# Substitutions in a nanobody against D-ribose pyranase

The target is D-ribose pyranase from Vibrionaceae: MLKHIDPLLNAELLFALQNMGHGDRLAIVDANFPARSHAQFCHISLPGVNASQVLSSVLKHFPLDAFTETPMWIMAEDGSAQPTDAASDFFEVKRNSEEAKYSTELMDRQEFYTATRGCQLVISTNDMRPYACMILQKGVIFD

The starting nanobody, numbered sequentially like the target: EVQLVESGGGVVQPGGSLRLSCVASRIIIRNNIMAWYRQTPGNQRDWLATIVATGRTYYADSVKGRFTVSRDNAKNTVYLQMNSLRPEDTALYYCRDLDWDYWGQGTLVTVSS

Predicted starting complex, target first:
Amino acid sequence: MLKHIDPLLNAELLFALQNMGHGDRLAIVDANFPARSHAQFCHISLPGVNASQVLSSVLKHFPLDAFTETPMWIMAEDGSAQPTDAASDFFEVKRNSEEAKYSTELMDRQEFYTATRGCQLVISTNDMRPYACMILQKGVIFD
Amino acid sequence: EVQLVESGGGVVQPGGSLRLSCVASRIIIRNNIMAWYRQTPGNQRDWLATIVATGRTYYADSVKGRFTVSRDNAKNTVYLQMNSLRPEDTALYYCRDLDWDYWGQGTLVTVSS
Repeated sequence: MLKHIDPLLNAELLFALQNMGHGDRLAIVDANFPARSHAQFCHISLPGVNASQVLSSVLKHFPLDAFTETPMWIMAEDGSAQPTDAASDFFEVKRNSEEAKYSTELMDRQEFYTATRGCQLVISTNDMRPYACMILQKGVIFD
Repeated sequence: EVQLVESGGGVVQPGGSLRLSCVASRIIIRNNIMAWYRQTPGNQRDWLATIVATGRTYYADSVKGRFTVSRDNAKNTVYLQMNSLRPEDTALYYCRDLDWDYWGQGTLVTVSS
């Protein structure tokens, strides 16, 4: 445990987050997402938490990319682009974070699966809500 | 104080067209996901169309090919162009900012002979 660091961010996760560079992406995915088959680089499983809790904890320390149009994508429901229950929570988490100003885009489920293969980190959770997945693109820290 | 104000509703014959506008005040929508919904009495609001910040659009099957969502960031406005209107398109039409969960008060569209 470290002072000021969210306790959800264990040593393995902190190491993985620190190793990501500007423009690298991570995915936070629900309990049914095929994380092992889609994580090309690093897969960390966080049992006992949902995707919203992980997003909140990550956004305390993870800067979104200011140099791209869209540094965050939320998985869309098949056949629809209205927000799911999980997506609504993700918007609430983001709007209450320091990263509220950055754009968010929707991503179809199959496009999301493909995009996850390029992520440097895939964090799987026990979120049982359908479509409870998002991708973040790392920026830089400004002083 | 944040407001989304829909306009452009009215009475139109089947086969006709209308363009709805949604003007935002006290919030800049350039970077936000904007959507259109409609509601008939006694029913839940139905999602119709979404436009994301990059301009990519999505449509419900019931309106695909007939409705077009667009945005004009200089005017802080989102539009819904509705073509080939049918009586079942009669509803109260709402715009929504998905990022902040703001809703307009709606504009009524009536399609009848």

Every structure here, and every gain, loss or tie, is computed rather than measured.

## Mutant 1

Is this binder predicted to improve with Leu98Ile?

Prediction: It appears so. Both side chains pack from CDR3 against the target's Pro83 and Phe91, while binder Tyr58 gains contact with target Leu106. Isoleucine may fit this hydrophobic patch better, though its unchanged partners leave the reason unclear. This mutant becomes the template, the best design so far.

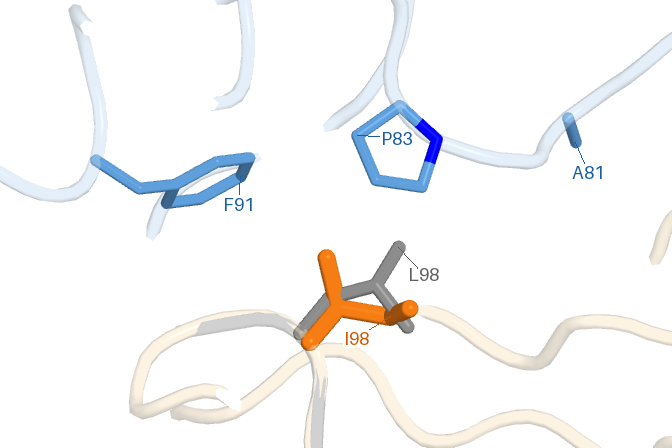
Leu98Ile beside target Ala81, Pro83 and Phe91, with the old side chain gray, the new one orange and target residues blue. Each close-up shows one of several predicted models, with close polar atoms joined by dashes; the text goes by what most predictions agree on, which may be fewer bonds.

## Mutant 2

Does Ile33Thr give better predicted affinity than the template has?

Prediction: No, far poorer affinity. Ile33 in CDR1 rests on the target's Phe91 and Leu106. The smaller, polar threonine instead hydrogen-bonds to the backbone of target Thr104, apparently a poor exchange for hydrophobic packing.

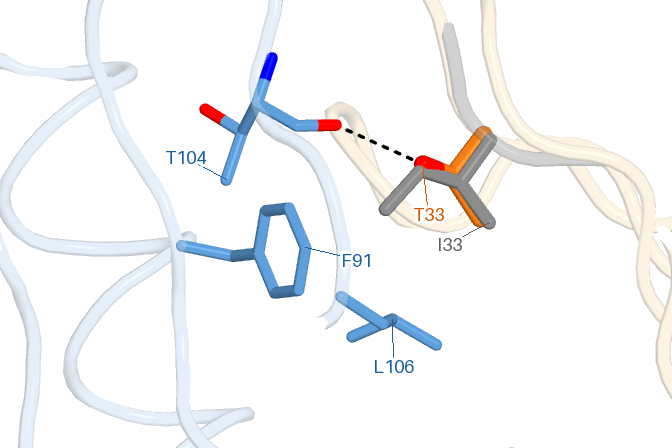
Ile33Thr with target Phe91, Thr104 and Leu106.

## Mutant 3

Does Thr50Phe bring about stronger modelled binding?

Prediction: No, binding weakens sharply. Thr50 in CDR2 packs against target Ala81 and hydrogen-bonds to its backbone. Phenylalanine loses that bond but reaches further, to Gln82, Pro83 and Leu106. Its bulk may displace neighbouring residues: binder Val52 leaves Leu106, and Arg56 switches its salt bridge from target Glu111 to Glu105.

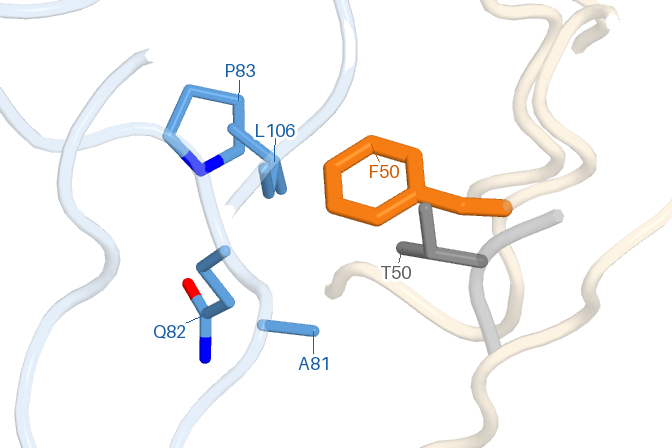
Thr50Phe among target Ala81, Gln82, Pro83 and Leu106.

## Mutant 4

Is the template predicted to improve with Thr54Ile/Arg56Lys/Asp99Asn?

Prediction: It appears not; binding worsens. In CDR2, Ile54 loses threonine's hydrogen bond to target Glu105, and Lys56 pairs with Asp108 instead of Glu111. In CDR3, neutral Asn99 gives up the salt bridge to target Lys94 and bonds to Thr104's backbone. Several polar pairings change together, so no single substitution can be blamed.

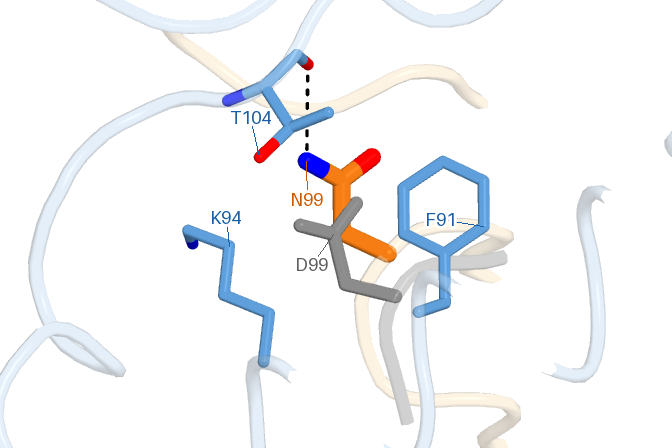
Asp99Asn near target Phe91, Lys94 and Thr104.

## Mutant 5

Does Val52Leu/Ile98Val give better predicted affinity?

Prediction: No, poorer affinity. Residue 52 in CDR2 still meets the target's Glu105 and Leu106, and residue 98 still meets Pro83 and Phe91, although binder Tyr58 leaves Leu106. A subtler change in fit is possible, but the contacts do not settle the cause.

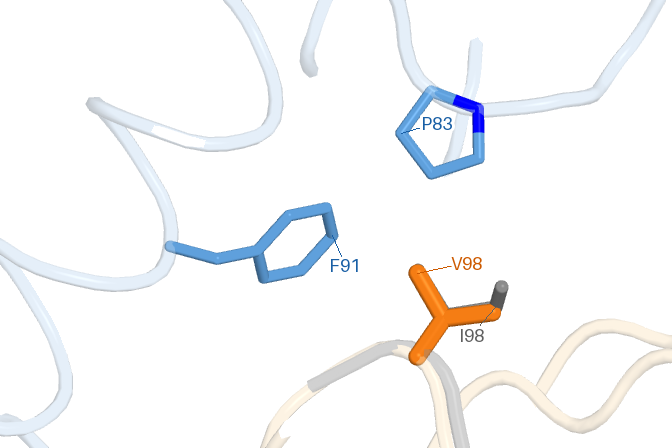
Ile98Val against target Pro83 and Phe91.

## Mutant 6

Does Asn31Glu/Val52Met/Thr54Asn bring about stronger modelled binding?

Prediction: No, binding weakens. Asn31 in CDR1 lies against target Ser103, whereas glutamate only grazes it and brings negative charge near Glu69. Met52 keeps valine's partners, and Asn54 keeps the bond to target Glu105 but leaves Glu69. Repulsion and reduced packing may both contribute.

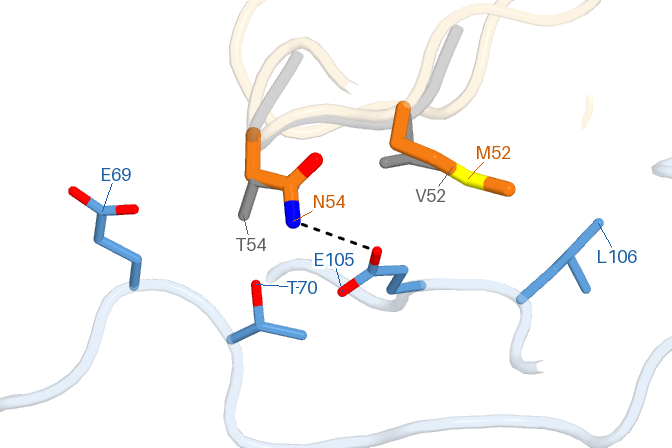
Val52Met/Thr54Asn with target Glu69, Thr70, Glu105 and Leu106.

## Mutant 7

Is the template predicted to improve with Asp101Asn?

Prediction: It appears not; little changes. Either residue at this CDR3 position only brushes target Arg95, so the charge probably matters little. Binder Tyr58 again leaves target Leu106, suggesting that this contact is dispensable.

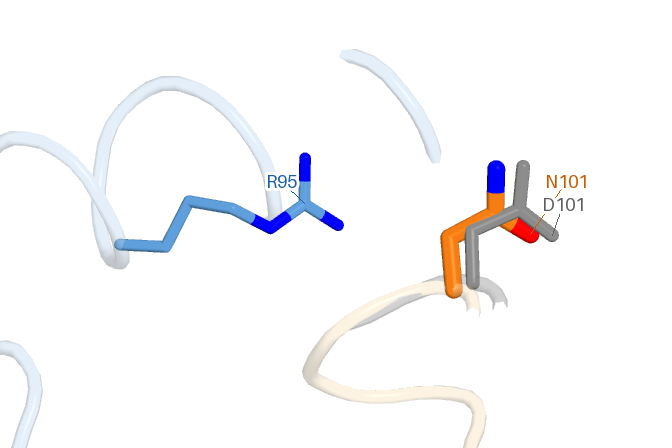
Asp101Asn near target Arg95.

## Mutant 8

Does Asn31Lys/Tyr58Asp/Arg96Ile give better predicted affinity?

Prediction: No, far poorer affinity. The mutant cannot be placed reliably on the target, so its contacts are unknown. In the template, Asn31 touches target Ser103, Arg96 in CDR3 skims Pro83, and Tyr58 in CDR2 covers Ala81 and Leu106. Replacing that ring with a short acid is a plausible but unisolated cause.

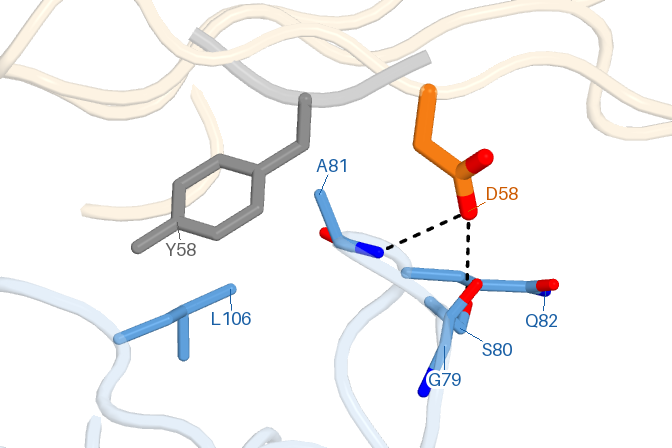
Tyr58Asp with target Gly79, Ser80, Ala81, Gln82 and Leu106.

## Mutant 9

Does Val52Arg/Thr54Arg/Arg56Tyr bring about stronger modelled binding?

Prediction: No, binding weakens greatly, and no trustworthy arrangement emerges. Arginines might seem suited to the target's acidic Glu69 and Glu105, but they may be too long to replace compact residues beside the Glu105–Leu106 strand. Tyrosine also cannot reproduce Arg56's salt bridge to target Glu111.

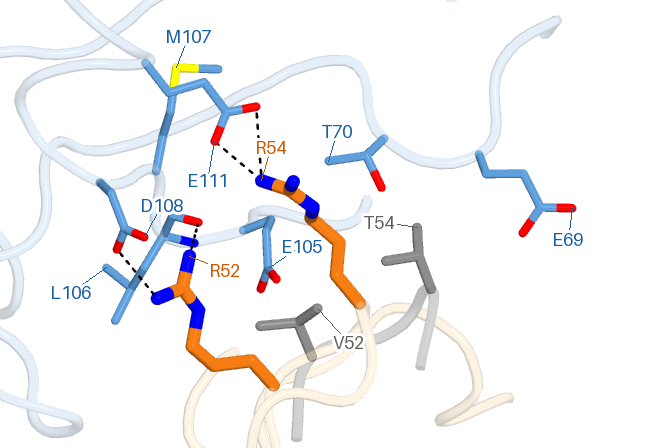
Val52Arg/Thr54Arg facing target Glu69, Thr70, the Glu105–Asp108 stretch and Glu111.

## Mutant 10

Is the template predicted to improve with Val52Ala?

Prediction: It appears not; binding stays about level. Alanine gives up valine's packing on target Leu106 and scarcely reaches Glu105, which binder Ile33 now contacts. Valine's hydrophobic bulk therefore seems to add little. The template still carries only Leu98Ile.

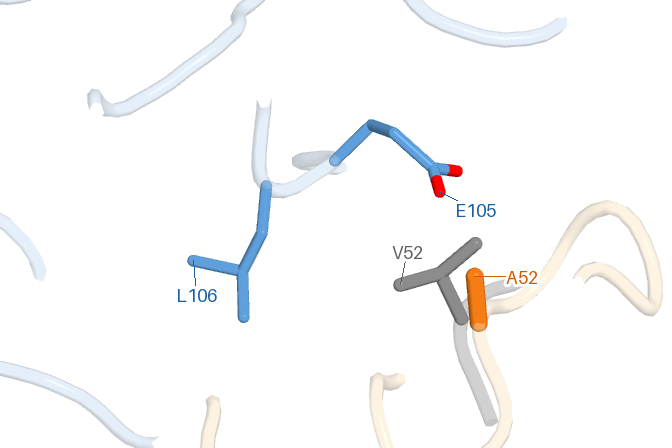
Val52Ala beside target Glu105 and Leu106.

## Mutant 11

Does Asn31Arg/Val52Thr give better predicted affinity?

Prediction: Yes, much better affinity. Arg31 packs against target Glu69 and forms a backbone hydrogen bond with Ser103. Thr52, similar in shape to valine, keeps Leu106 and adds a hydrogen bond to Glu105. Binder Thr54 and Tyr58 gain bonds to Glu105 and Asp108 respectively, though Asp99 loses target Phe91 and Lys94. Better polar matching to this acidic surface probably helps, but neither substitution is tested alone. Both enter the template.

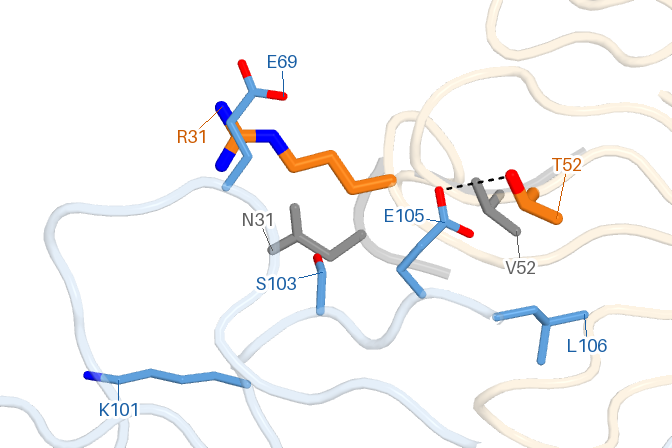
Asn31Arg/Val52Thr with target Glu69, Lys101, Ser103, Glu105 and Leu106.

## Mutant 12

Does Ile28Leu/Asn32Val/Ala53Pro bring about stronger modelled binding?

Prediction: Yes, stronger binding results. CDR1 residues 28 and 32 make no lasting target contact before or after. Alanine 53 only grazes the target, whereas proline packs against Ser103 and may stiffen CDR2. Binder Arg56 gains a bond to target Leu106's backbone, while Thr50 loses its bond to Ala81. The credit cannot be divided, and all three substitutions are kept.

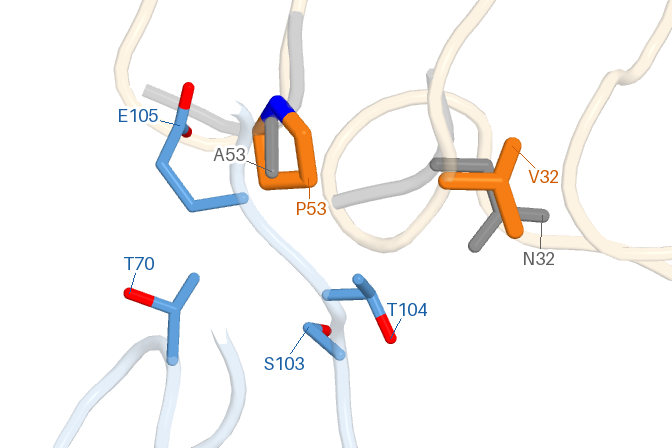
Ala53Pro and Asn32Val near target Thr70, Ser103, Thr104 and Glu105.

## Mutant 13

Is the template predicted to improve with Thr54Ile/Arg96Lys?

Prediction: It appears not; the two are about even. Ile54 loses the hydroxyl's bond to target Glu105 but keeps the backbone bond and adds packing on Glu69, which may compensate. Lys96 drops a marginal contact with target Pro83.

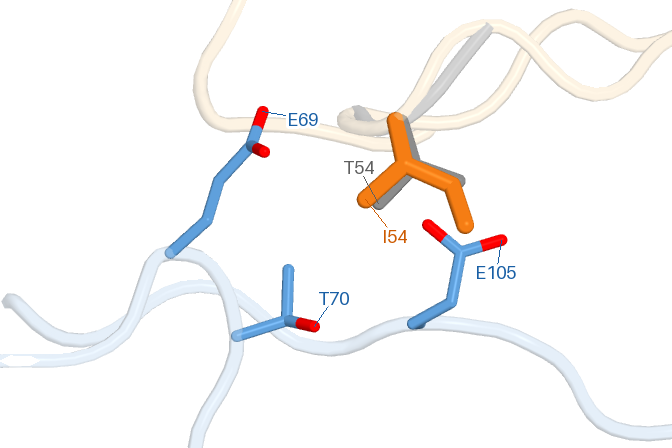
Thr54Ile beside target Glu69, Thr70 and Glu105.

## Mutant 14

Does Ile98Phe give better predicted affinity?

Prediction: No, about equal affinity. The ring retains target Pro83 and Phe91 and extends to Ala81 and Gln82, while binder Tyr37 and Thr50 gain hydrogen bonds to that loop. The site evidently has room, but why the added contacts bring no benefit is unclear.

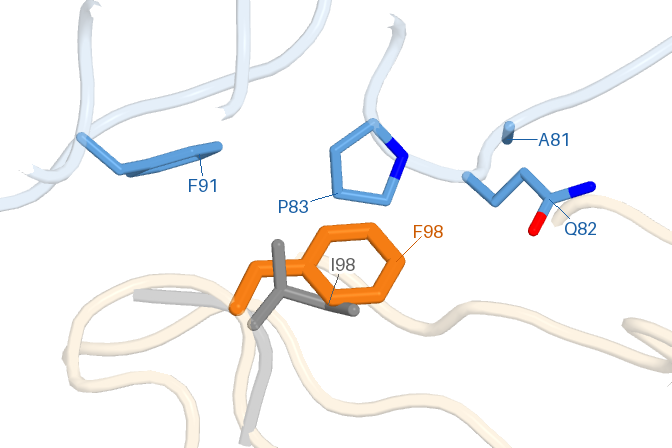
Ile98Phe among target Ala81, Gln82, Pro83 and Phe91.

## Mutant 15

Does Thr52Arg/Tyr58Ser/Asp99Gly bring about stronger modelled binding?

Prediction: No, binding weakens severely, with no dependable placement on the target. The substitutions remove Thr52's hydroxyl at target Glu105, Tyr58's ring over Ala81 and Leu106, and the charge with which Asp99 again pairs with Lys94 in the template. Any of these could matter.

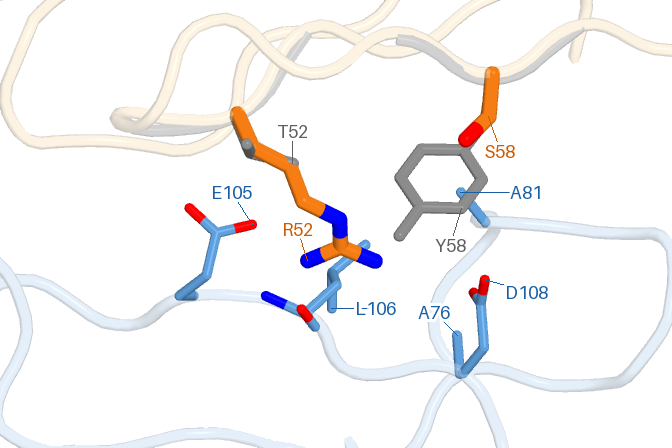
Thr52Arg/Tyr58Ser laid onto the template's pose, with target Ala76, Ala81, Glu105, Leu106 and Asp108.

## What the predictions favor

Mutant 12 is the best design, carrying Ile28Leu/Asn31Arg/Asn32Val/Val52Thr/Ala53Pro/Leu98Ile, and is predicted to bind far better than the starting nanobody.

Its sequence: EVQLVESGGGVVQPGGSLRLSCVASRILIRRVIMAWYRQTPGNQRDWLATITPTGRTYYADSVKGRFTVSRDNAKNTVYLQMNSLRPEDTALYYCRDIDWDYWGQGTLVTVSS

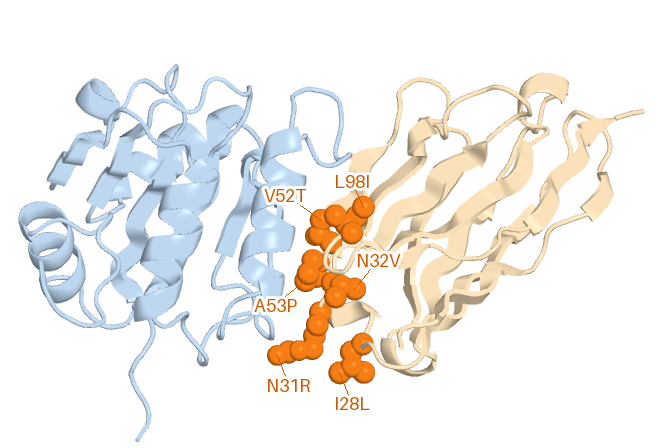
The final complex, target pale blue and binder pale orange, with side chains that differ from the start as orange spheres.

The predictions favor hydrophobic cover for the target's Pro83, Phe91 and Leu106: isoleucine at binder position 33, and isoleucine or phenylalanine at 98. Binder Trp47 on the Ser80–Gln82 loop and Trp100 on Arg95 and Ala100 also carry the interface, though neither is varied.

Along the target's Ser103–Leu106 stretch, they favor Arg31 paired with Thr52, and Pro53 with its accompanying CDR1 substitutions. Position 54 appears to accept threonine or isoleucine. The best design also matches binder Arg56 to target Glu111, Tyr58 to Asp108 and Asp99 to Lys94.

The clearest things to avoid are a small polar residue at binder position 33 and a bulky ring at 50. Long side chains at 52 and loss of the Tyr58 ring also look unfavorable, though both occur only alongside other substitutions.